The target was a type II toxin-antitoxin system toxin of the RelE/ParE family, from Chloroflexota.

Target sequence: MYELRFLDAALDDLKRLDKGVARRVISRLDWLSVNFELLTPESLTGVLSDFYKFRVGDYRVIYQTLPEERIIIVHAIGHRRDIYRNG

Starting nanobody, numbered sequentially along the chain: EVQLVESGGGLVQPGGSLRLSCAASGVIYFMIYMGWFRQAPGKGREFVATHYEGDDGSRTNYADSVKGRFTISRDNAGNSVYLQMNSLRAEDTAVYYCLFAISSSNPGGEKYRYWGQGTQVTVSS

In silico complex, binder last:
Amino acid sequence: MYELRFLDAALDDLKRLDKGVARRVISRLDWLSVNFELLTPESLTGVLSDFYKFRVGDYRVIYQTLPEERIIIVHAIGHRRDIYRNG
Amino acid sequence: EVQLVESGGGLVQPGGSLRLSCAASGVIYFMIYMGWFRQAPGKGREFVATHYEGDDGSRTNYADSVKGRFTISRDNAGNSVYLQMNSLRAEDTAVYYCLFAISSSNPGGEKYRYWGQGTQVTVSS
Repeated sequence: MYELRFLDAALDDLKRLDKGVARRVISRLDWLSVNFELLTPESLTGVLSDFYKFRVGDYRVIYQTLPEERIIIVHAIGHRRDIYRNG
Repeated sequence: EVQLVESGGGLVQPGGSLRLSCAASGVIYFMIYMGWFRQAPGKGREFVATHYEGDDGSRTNYADSVKGRFTISRDNAGNSVYLQMNSLRAEDTAVYYCLFAISSSNPGGEKYRYWGQGTQVTVSS
């Protein structure tokens, strides 16, 4: 089981989501943290291979892990069309 | 910032009822773990009731000492949590604290959890 943490920018992302979407994203992240050691996470490509993508419907969660501390750090949450616009 | 305001405490006779309310300020609709804890004089804070609104279903848990007498609930907007306390006993005397948390992945963890300041419940003849 992993502890969930959020960068301030990811918390801001959550606050911009519709209620239903935000609650679903958090519930799915809870599932991820409980089950993380049983999963093969979907890594981003290339030089960003230390980052992972978690899919929640049309939304994406970009996160890193600290495996020794058992921590998931959420960096960004957004619609699949928008999540890569800032870079 | 999120602040929790508890109300509904007071002095009540044994066998009586109270309804505690916990209203959150700020944006908390994504917080899916909530609950009530209590602390009697000279004791640690103990679990009373928790509610989890998971994508795969809701889950409610009660301490054995309050089962059948207390009911936790949340309003539809998600800004408030309540504790209906019936058939109160002297041993229910405590300061009651509400809790909201983003998730239940680490219920004992410090990040993204908010506690109220507490409301006194006194059950006395």

All structures and effects on binding described here were computed, and none was measured in an experiment.

Candidate 1 carried p.Asn106Ser in CDR3 and was expected to be a stronger binder than the starting design. The binder's Asn106 had rested against target Glu3, whereas the smaller serine only grazed target Leu4. Binder Pro107 now lay against target Glu3 and Arg5, and binder Ser105 gained a backbone-to-backbone hydrogen bond with target Leu4, although CDR1 lost contact with target Ala22. The shorter side chain may have let the loop settle along the target's strand. This became the best design so far.

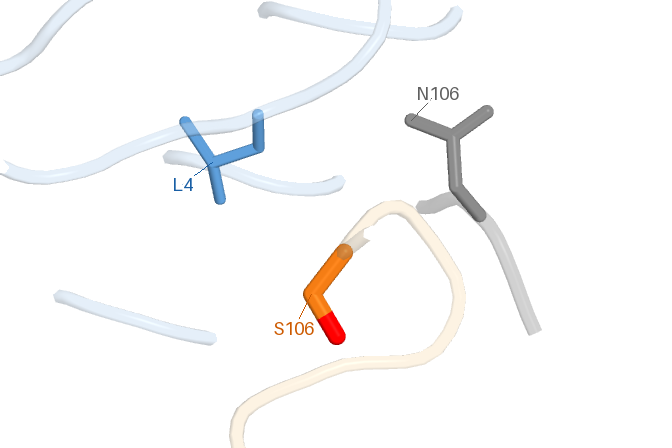
The p.Asn106Ser substitution beside target Leu4, with the old binder laid onto the new pose, the old side chain in gray, the new one in orange and target residues in blue. Here and below, any dashes link polar atoms that lie close in one sampled model; the text follows the consensus of the predictions, so the two can differ.

Candidate 2 added p.Ile32Leu in CDR1, and a weaker binder was predicted. Leucine lay against the same target helix residues as isoleucine: Arg23, Ile26 and Ser27. Binder Arg59 gained a salt bridge to target Asp30, but binder Glu53 lost its own to target Arg23, and hydrogen bonds to target Lys19 and Asp30 disappeared. Moving the side chain's branch point may have altered how the binder sat on the helix. Ile32 stayed.

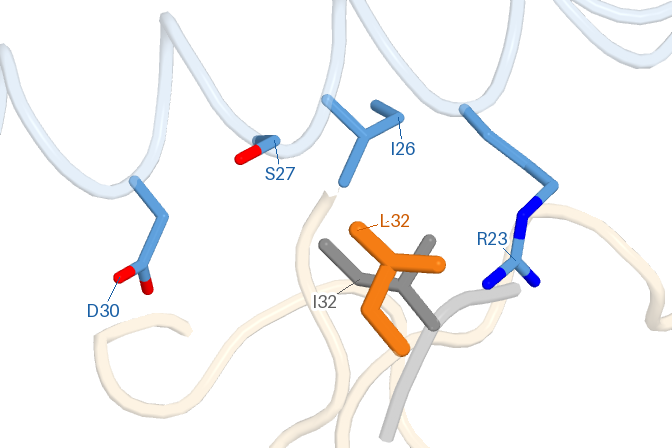
The p.Ile32Leu substitution with target Arg23, Ile26, Ser27 and Asp30.

With p.Asp55Asn in CDR2, candidate 3 was expected to bind more weakly than the best design so far. Asparagine preserved the backbone hydrogen bond to target Ser27 but lost aspartate's contact with target Arg24. It also removed a negative charge beside an arginine-rich stretch of helix. The substitution was dropped.

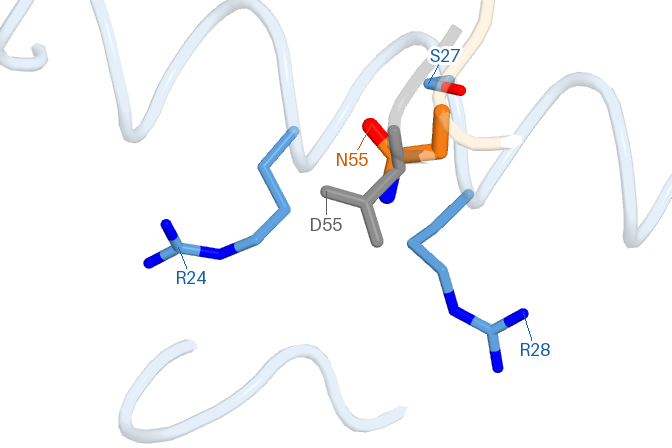
The p.Asp55Asn substitution with target Arg24, Ser27 and Arg28.

Candidate 4, p.Asp55Gln, was also expected to be a weaker binder. Glutamine kept both the contact with target Arg24 and the bond to target Ser27, while binder Asn76 lost a backbone hydrogen bond to target Lys19. Since both neutral amides fell short whether or not they touched Arg24, the missing charge was the likelier shared cause. Asp55 was retained.

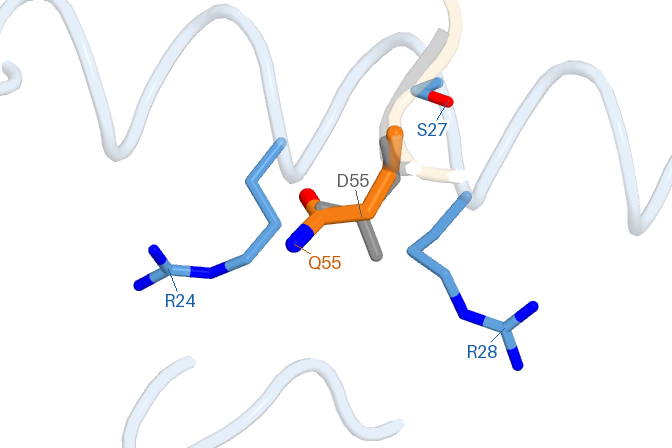
The p.Asp55Gln substitution with target Arg24, Ser27 and Arg28.

In candidate 5, p.Gly54Thr in CDR2 gave a weaker predicted binder. Glycine and threonine each only brushed target Ser27, so the contacts offered no explanation. Glycine can adopt backbone angles that strain branched residues, and the loop may have needed that freedom. It was left in place.

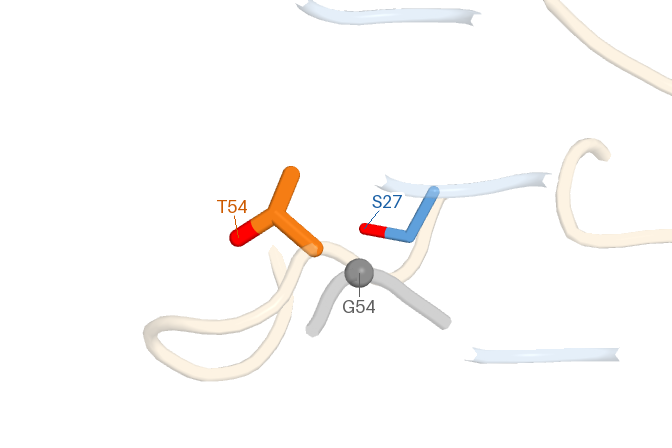
The p.Gly54Thr substitution near target Ser27.

Candidate 6 introduced p.Ile102Phe in CDR3 and was expected to be a much weaker binder. Isoleucine had fitted against a hydrophobic patch formed by target Phe6 and Ile26. With phenylalanine, the complex could not be modelled reliably. The rigid ring was probably too bulky for the space, and Ile102 was kept.

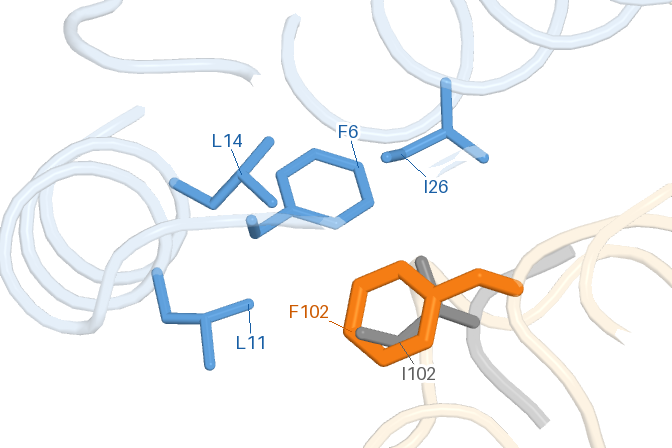
The p.Ile102Phe substitution with target Phe6, Leu11, Leu14 and Ile26.

For candidate 7, p.Pro107Ala in CDR3, the expectation was a stronger binder. Alanine gave up proline's contacts with target Glu3 and Arg5 and made no lasting ones itself. However, binder Ser106 now nestled against target Leu4, and binder Tyr29 gained a hydrogen bond to the backbone of target Leu14. Binder Ala77 replaced Asn76 as a backbone partner of target Lys19, while binder Lys111 left target Leu11. Removing proline's backbone constraint may have allowed a better overall fit. This became the best design so far.

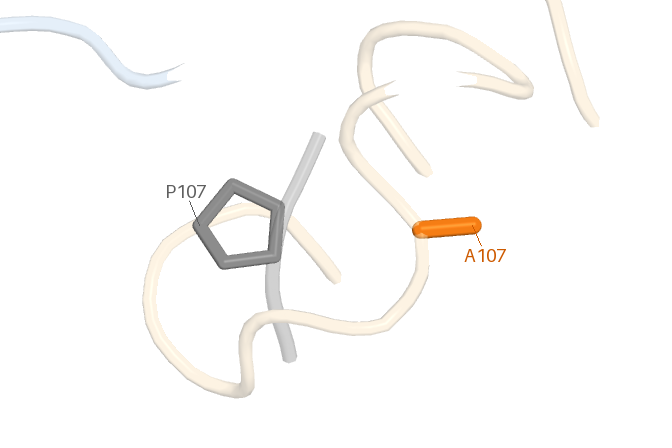
The p.Pro107Ala substitution, with the old binder laid onto the new pose and no target residue close enough to draw.

Candidate 8 applied p.Ile32Leu to this updated design and was expected to be a weaker binder. Leucine again matched isoleucine's contacts, and binder Arg59 and Ser103 gained interactions with target Asp30. But binder Tyr29 lost its hydrogen bonds to the backbone of target Leu14 and Leu17, and binder Ala77 let go of target Lys19. The cost again seemed to fall on other parts of the interface, and the substitution was discarded.

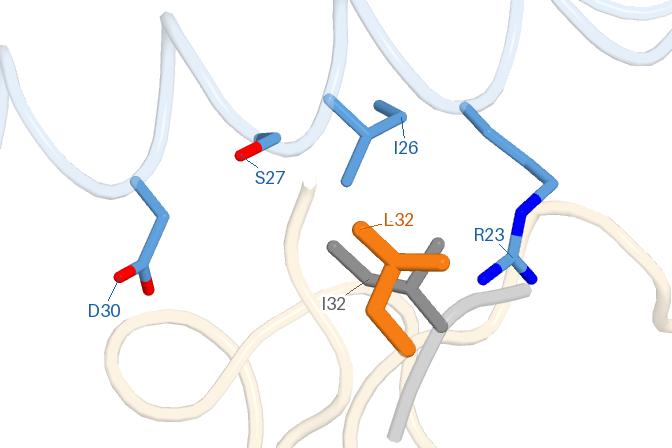
The p.Ile32Leu substitution with target Arg23, Ile26, Ser27 and Asp30.

Candidate 9 combined p.Val27Leu in CDR1 with p.Ser106His in CDR3, and a far weaker binder was predicted. Leu27 lost valine's faint contact with target Lys15. His106 stayed against target Leu4 and even added a hydrogen bond to its backbone. Elsewhere, binder Tyr29, Phe30 and Ala77 lost interactions with target Leu14, Lys15 and Lys19, respectively. Neither substitution was tested alone, so the loss could not be assigned, and neither was kept.

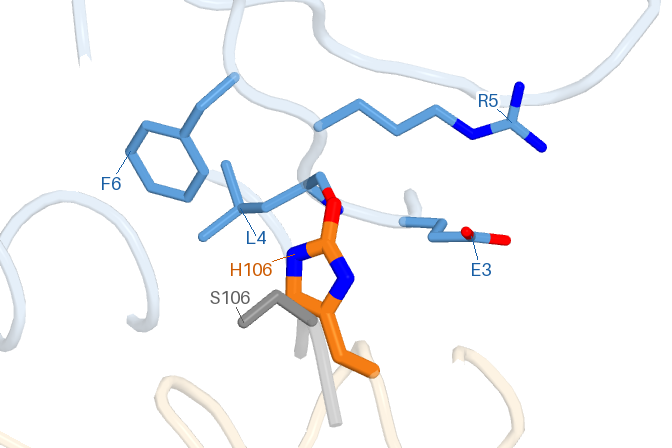
The p.Ser106His substitution with target Glu3, Leu4, Arg5 and Phe6.

With p.Gly54Ile, candidate 10 was expected to be a much weaker binder. Like glycine, isoleucine scarcely reached target Ser27. Binder Asp55 and Ser103 gained contacts with target Arg28 and Asp30, respectively, while binder Tyr29 lost its bond to target Leu14. These shifts hardly explained so large a drop. Threonine and isoleucine both branch next to the backbone, which suggested that this loop position tolerated such residues poorly. Gly54 remained.

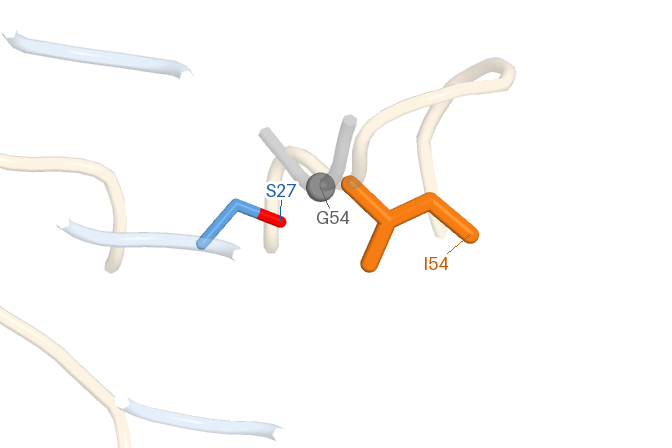
The p.Gly54Ile substitution near target Ser27.

Candidate 11 carried p.Met31Phe in CDR1 and was expected to bind far more weakly. Methionine had made no persistent contact with the target, yet replacing it left the binder without a dependable modelled position. The ring may have crowded the nanobody's own structure and disturbed CDR1. The candidate was set aside.

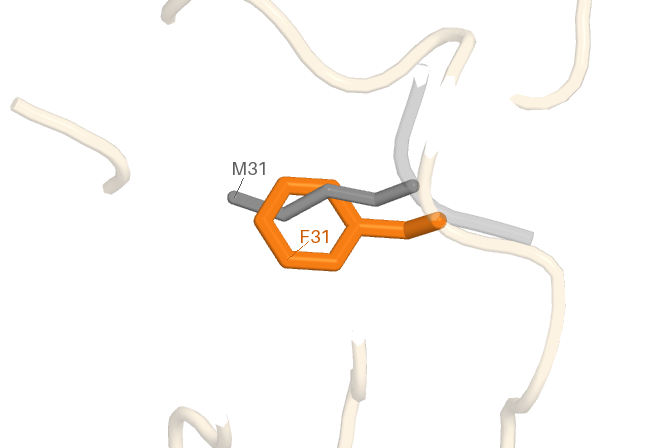
The p.Met31Phe substitution, with no target residue close enough to draw.

Candidate 12 paired p.Met31Phe with p.Met34Thr, also in CDR1, and was expected to be a stronger binder than the best design so far. Neither position touched the target consistently, before or after. Given the result for Phe31 alone, Thr34 evidently made the ring acceptable, perhaps by freeing room within the nanobody. Whether Thr34 would help by itself was not tested. Both substitutions were carried forward.

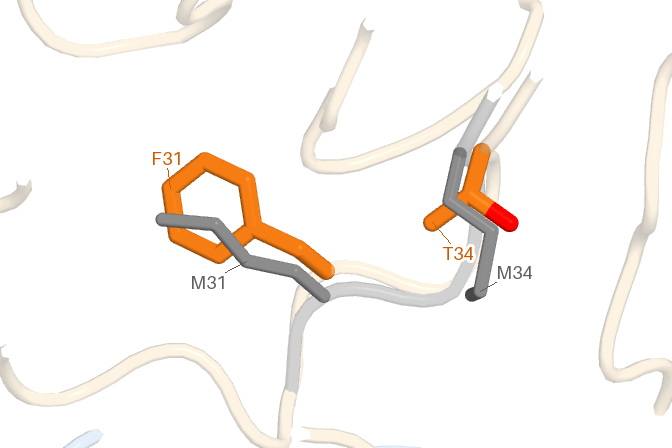
The p.Met31Phe and p.Met34Thr substitutions, with no target residue close enough to draw.

In candidate 13, p.Tyr29Asn and p.Ile32Trp in CDR1 together gave a much weaker predicted binder. Tyr29 had hydrogen-bonded to the backbone of target Leu14, Lys15 and Leu17 and lain against Lys19 and Ala22, while Ile32 had covered the adjoining helix surface. No credible complex emerged after the change. Asparagine lacks tyrosine's reach and tryptophan is far larger than isoleucine, so either could have been responsible. Both were dropped.

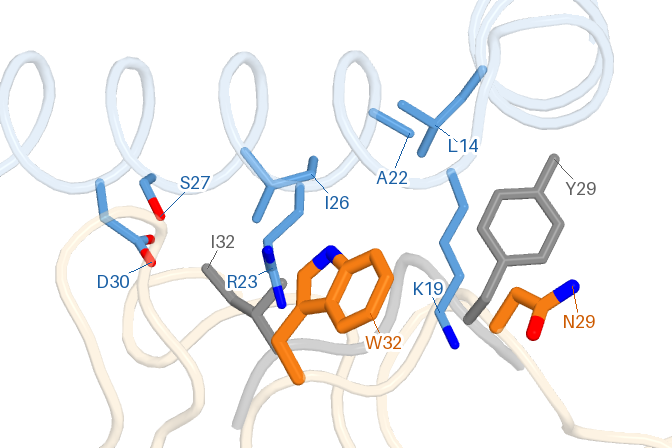
The p.Tyr29Asn and p.Ile32Trp substitutions with target Leu14, Lys19, Ala22, Arg23, Ile26, Ser27 and Asp30.

Candidate 14, p.Tyr112Asp in CDR3, was expected to be a weaker binder. Tyrosine had rested on target Arg5 and Phe6 and hydrogen-bonded to the Phe6 backbone. Aspartate only skimmed these residues, Leu4 and Leu11, and CDR1 lost interactions with target Ala22 and Arg23. A short, charged side chain was probably a poor substitute for a ring on this largely hydrophobic surface. Tyr112 stayed.

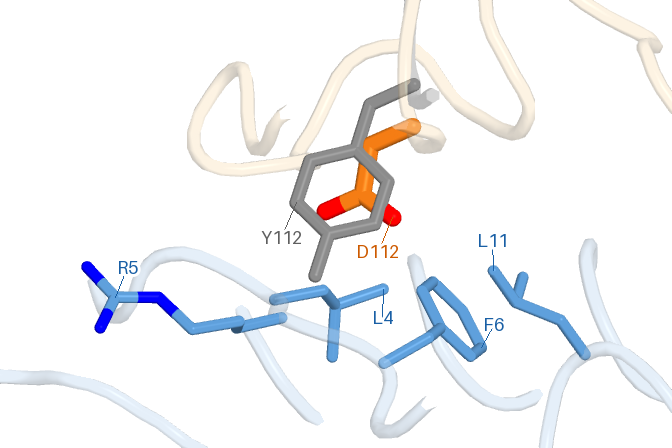
The p.Tyr112Asp substitution with target Leu4, Arg5, Phe6 and Leu11.

Candidate 15 reversed a CDR3 charge with p.Lys111Glu, and a weaker binder was expected. Lysine had formed a salt bridge with target Asp8. Glutamate shared lysine's contact with target Leu11 but placed a negative charge beside Asp8, probably turning attraction into repulsion. Lys111 was retained.

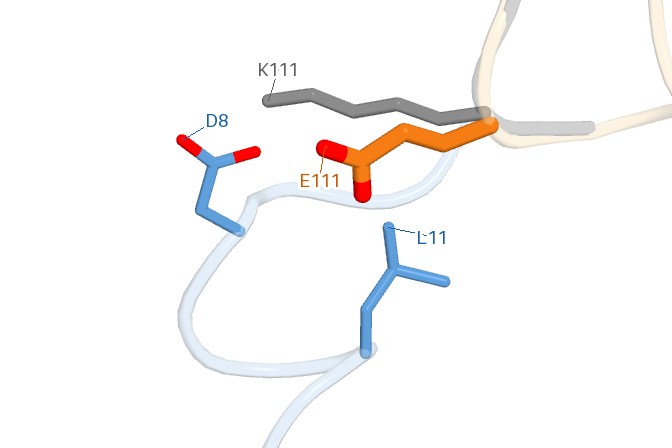
The p.Lys111Glu substitution with target Asp8 and Leu11.

With p.Gly108Arg in CDR3, candidate 16 was expected to be a stronger binder. Glycine had made no stable contact, and arginine just reached target Glu3. Binder Ser105 also traded side-by-side contact with target Leu4 for closer packing on Asp30. A positive charge near Glu3 may have helped, although no salt bridge was seen. This became the best design so far.

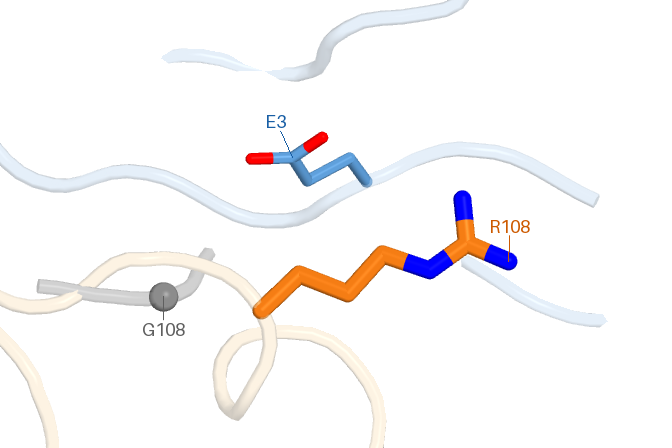
The p.Gly108Arg substitution near target Glu3.

Candidate 17 combined p.Ile32Leu with p.Lys111Pro and was expected to be a weaker binder. The nanobody shifted on the target, with Leu32 leaving target Arg23 for Asp30 while staying on Ile26 and Ser27. Pro111 touched target Arg5, and the salt bridge to target Asp8 was gone. Binder Tyr29 came to lie against target Leu11 but lost its bonds to the backbone of Leu14, Lys15 and Leu17. Either substitution could have contributed, and neither was kept.

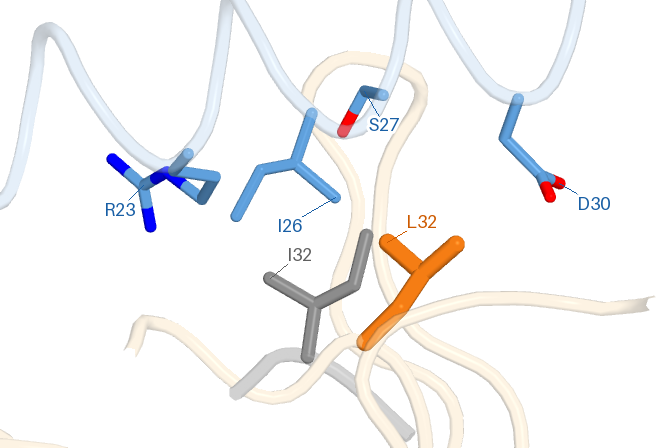
The p.Ile32Leu substitution with target Arg23, Ile26, Ser27 and Asp30.

The best design overall was candidate 16, carrying p.Met31Phe, p.Met34Thr, p.Asn106Ser, p.Pro107Ala and p.Gly108Arg. It was expected to be a much stronger binder than the starting nanobody, and its interface was modelled with confidence.

Final sequence: EVQLVESGGGLVQPGGSLRLSCAASGVIYFFIYTGWFRQAPGKGREFVATHYEGDDGSRTNYADSVKGRFTISRDNAGNSVYLQMNSLRAEDTAVYYCLFAISSSSARGEKYRYWGQGTQVTVSS

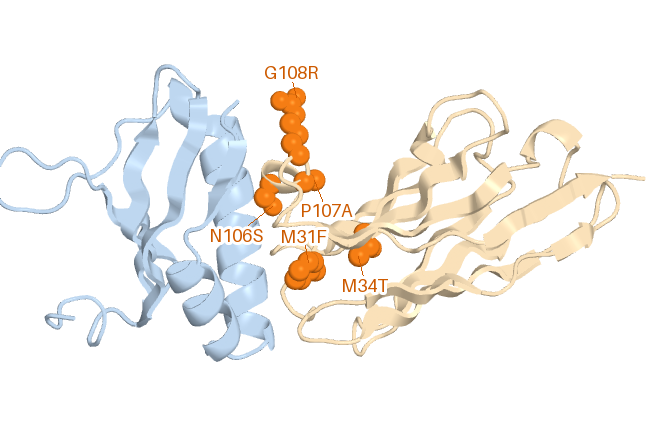
The whole final complex, with the target in pale blue, the binder in pale orange and the side chains that differ from the start as orange spheres.

The predictions favored a binder that held both the target's N-terminal strand and its neighboring helices. In CDR1, Tyr29 reached the target backbone at Leu14, Lys15 and Leu17, Phe30 lay alongside it, and isoleucine fitted Arg23, Ile26 and Ser27 better than leucine did at position 32. In CDR3, aliphatic Ile102 and aromatic Tyr112 covered the surface around target Phe6. Binder Tyr52 and the serines at 103 to 105 supplied hydrogen bonds to target Asp30. Complementary charges were preferred, with binder Asp55 near target Arg24, Lys111 against Asp8 and, more tentatively, Arg108 near Glu3.

The predicted gains came from positions with little direct contact: small residues at binder positions 106 and 107, arginine at 108, and Phe31 together with Thr34. The predictions disfavored branched residues in place of binder Gly54, neutral amides at 55, phenylalanine at 102, acidic residues at 111 or 112, and Phe31 while Met34 remained.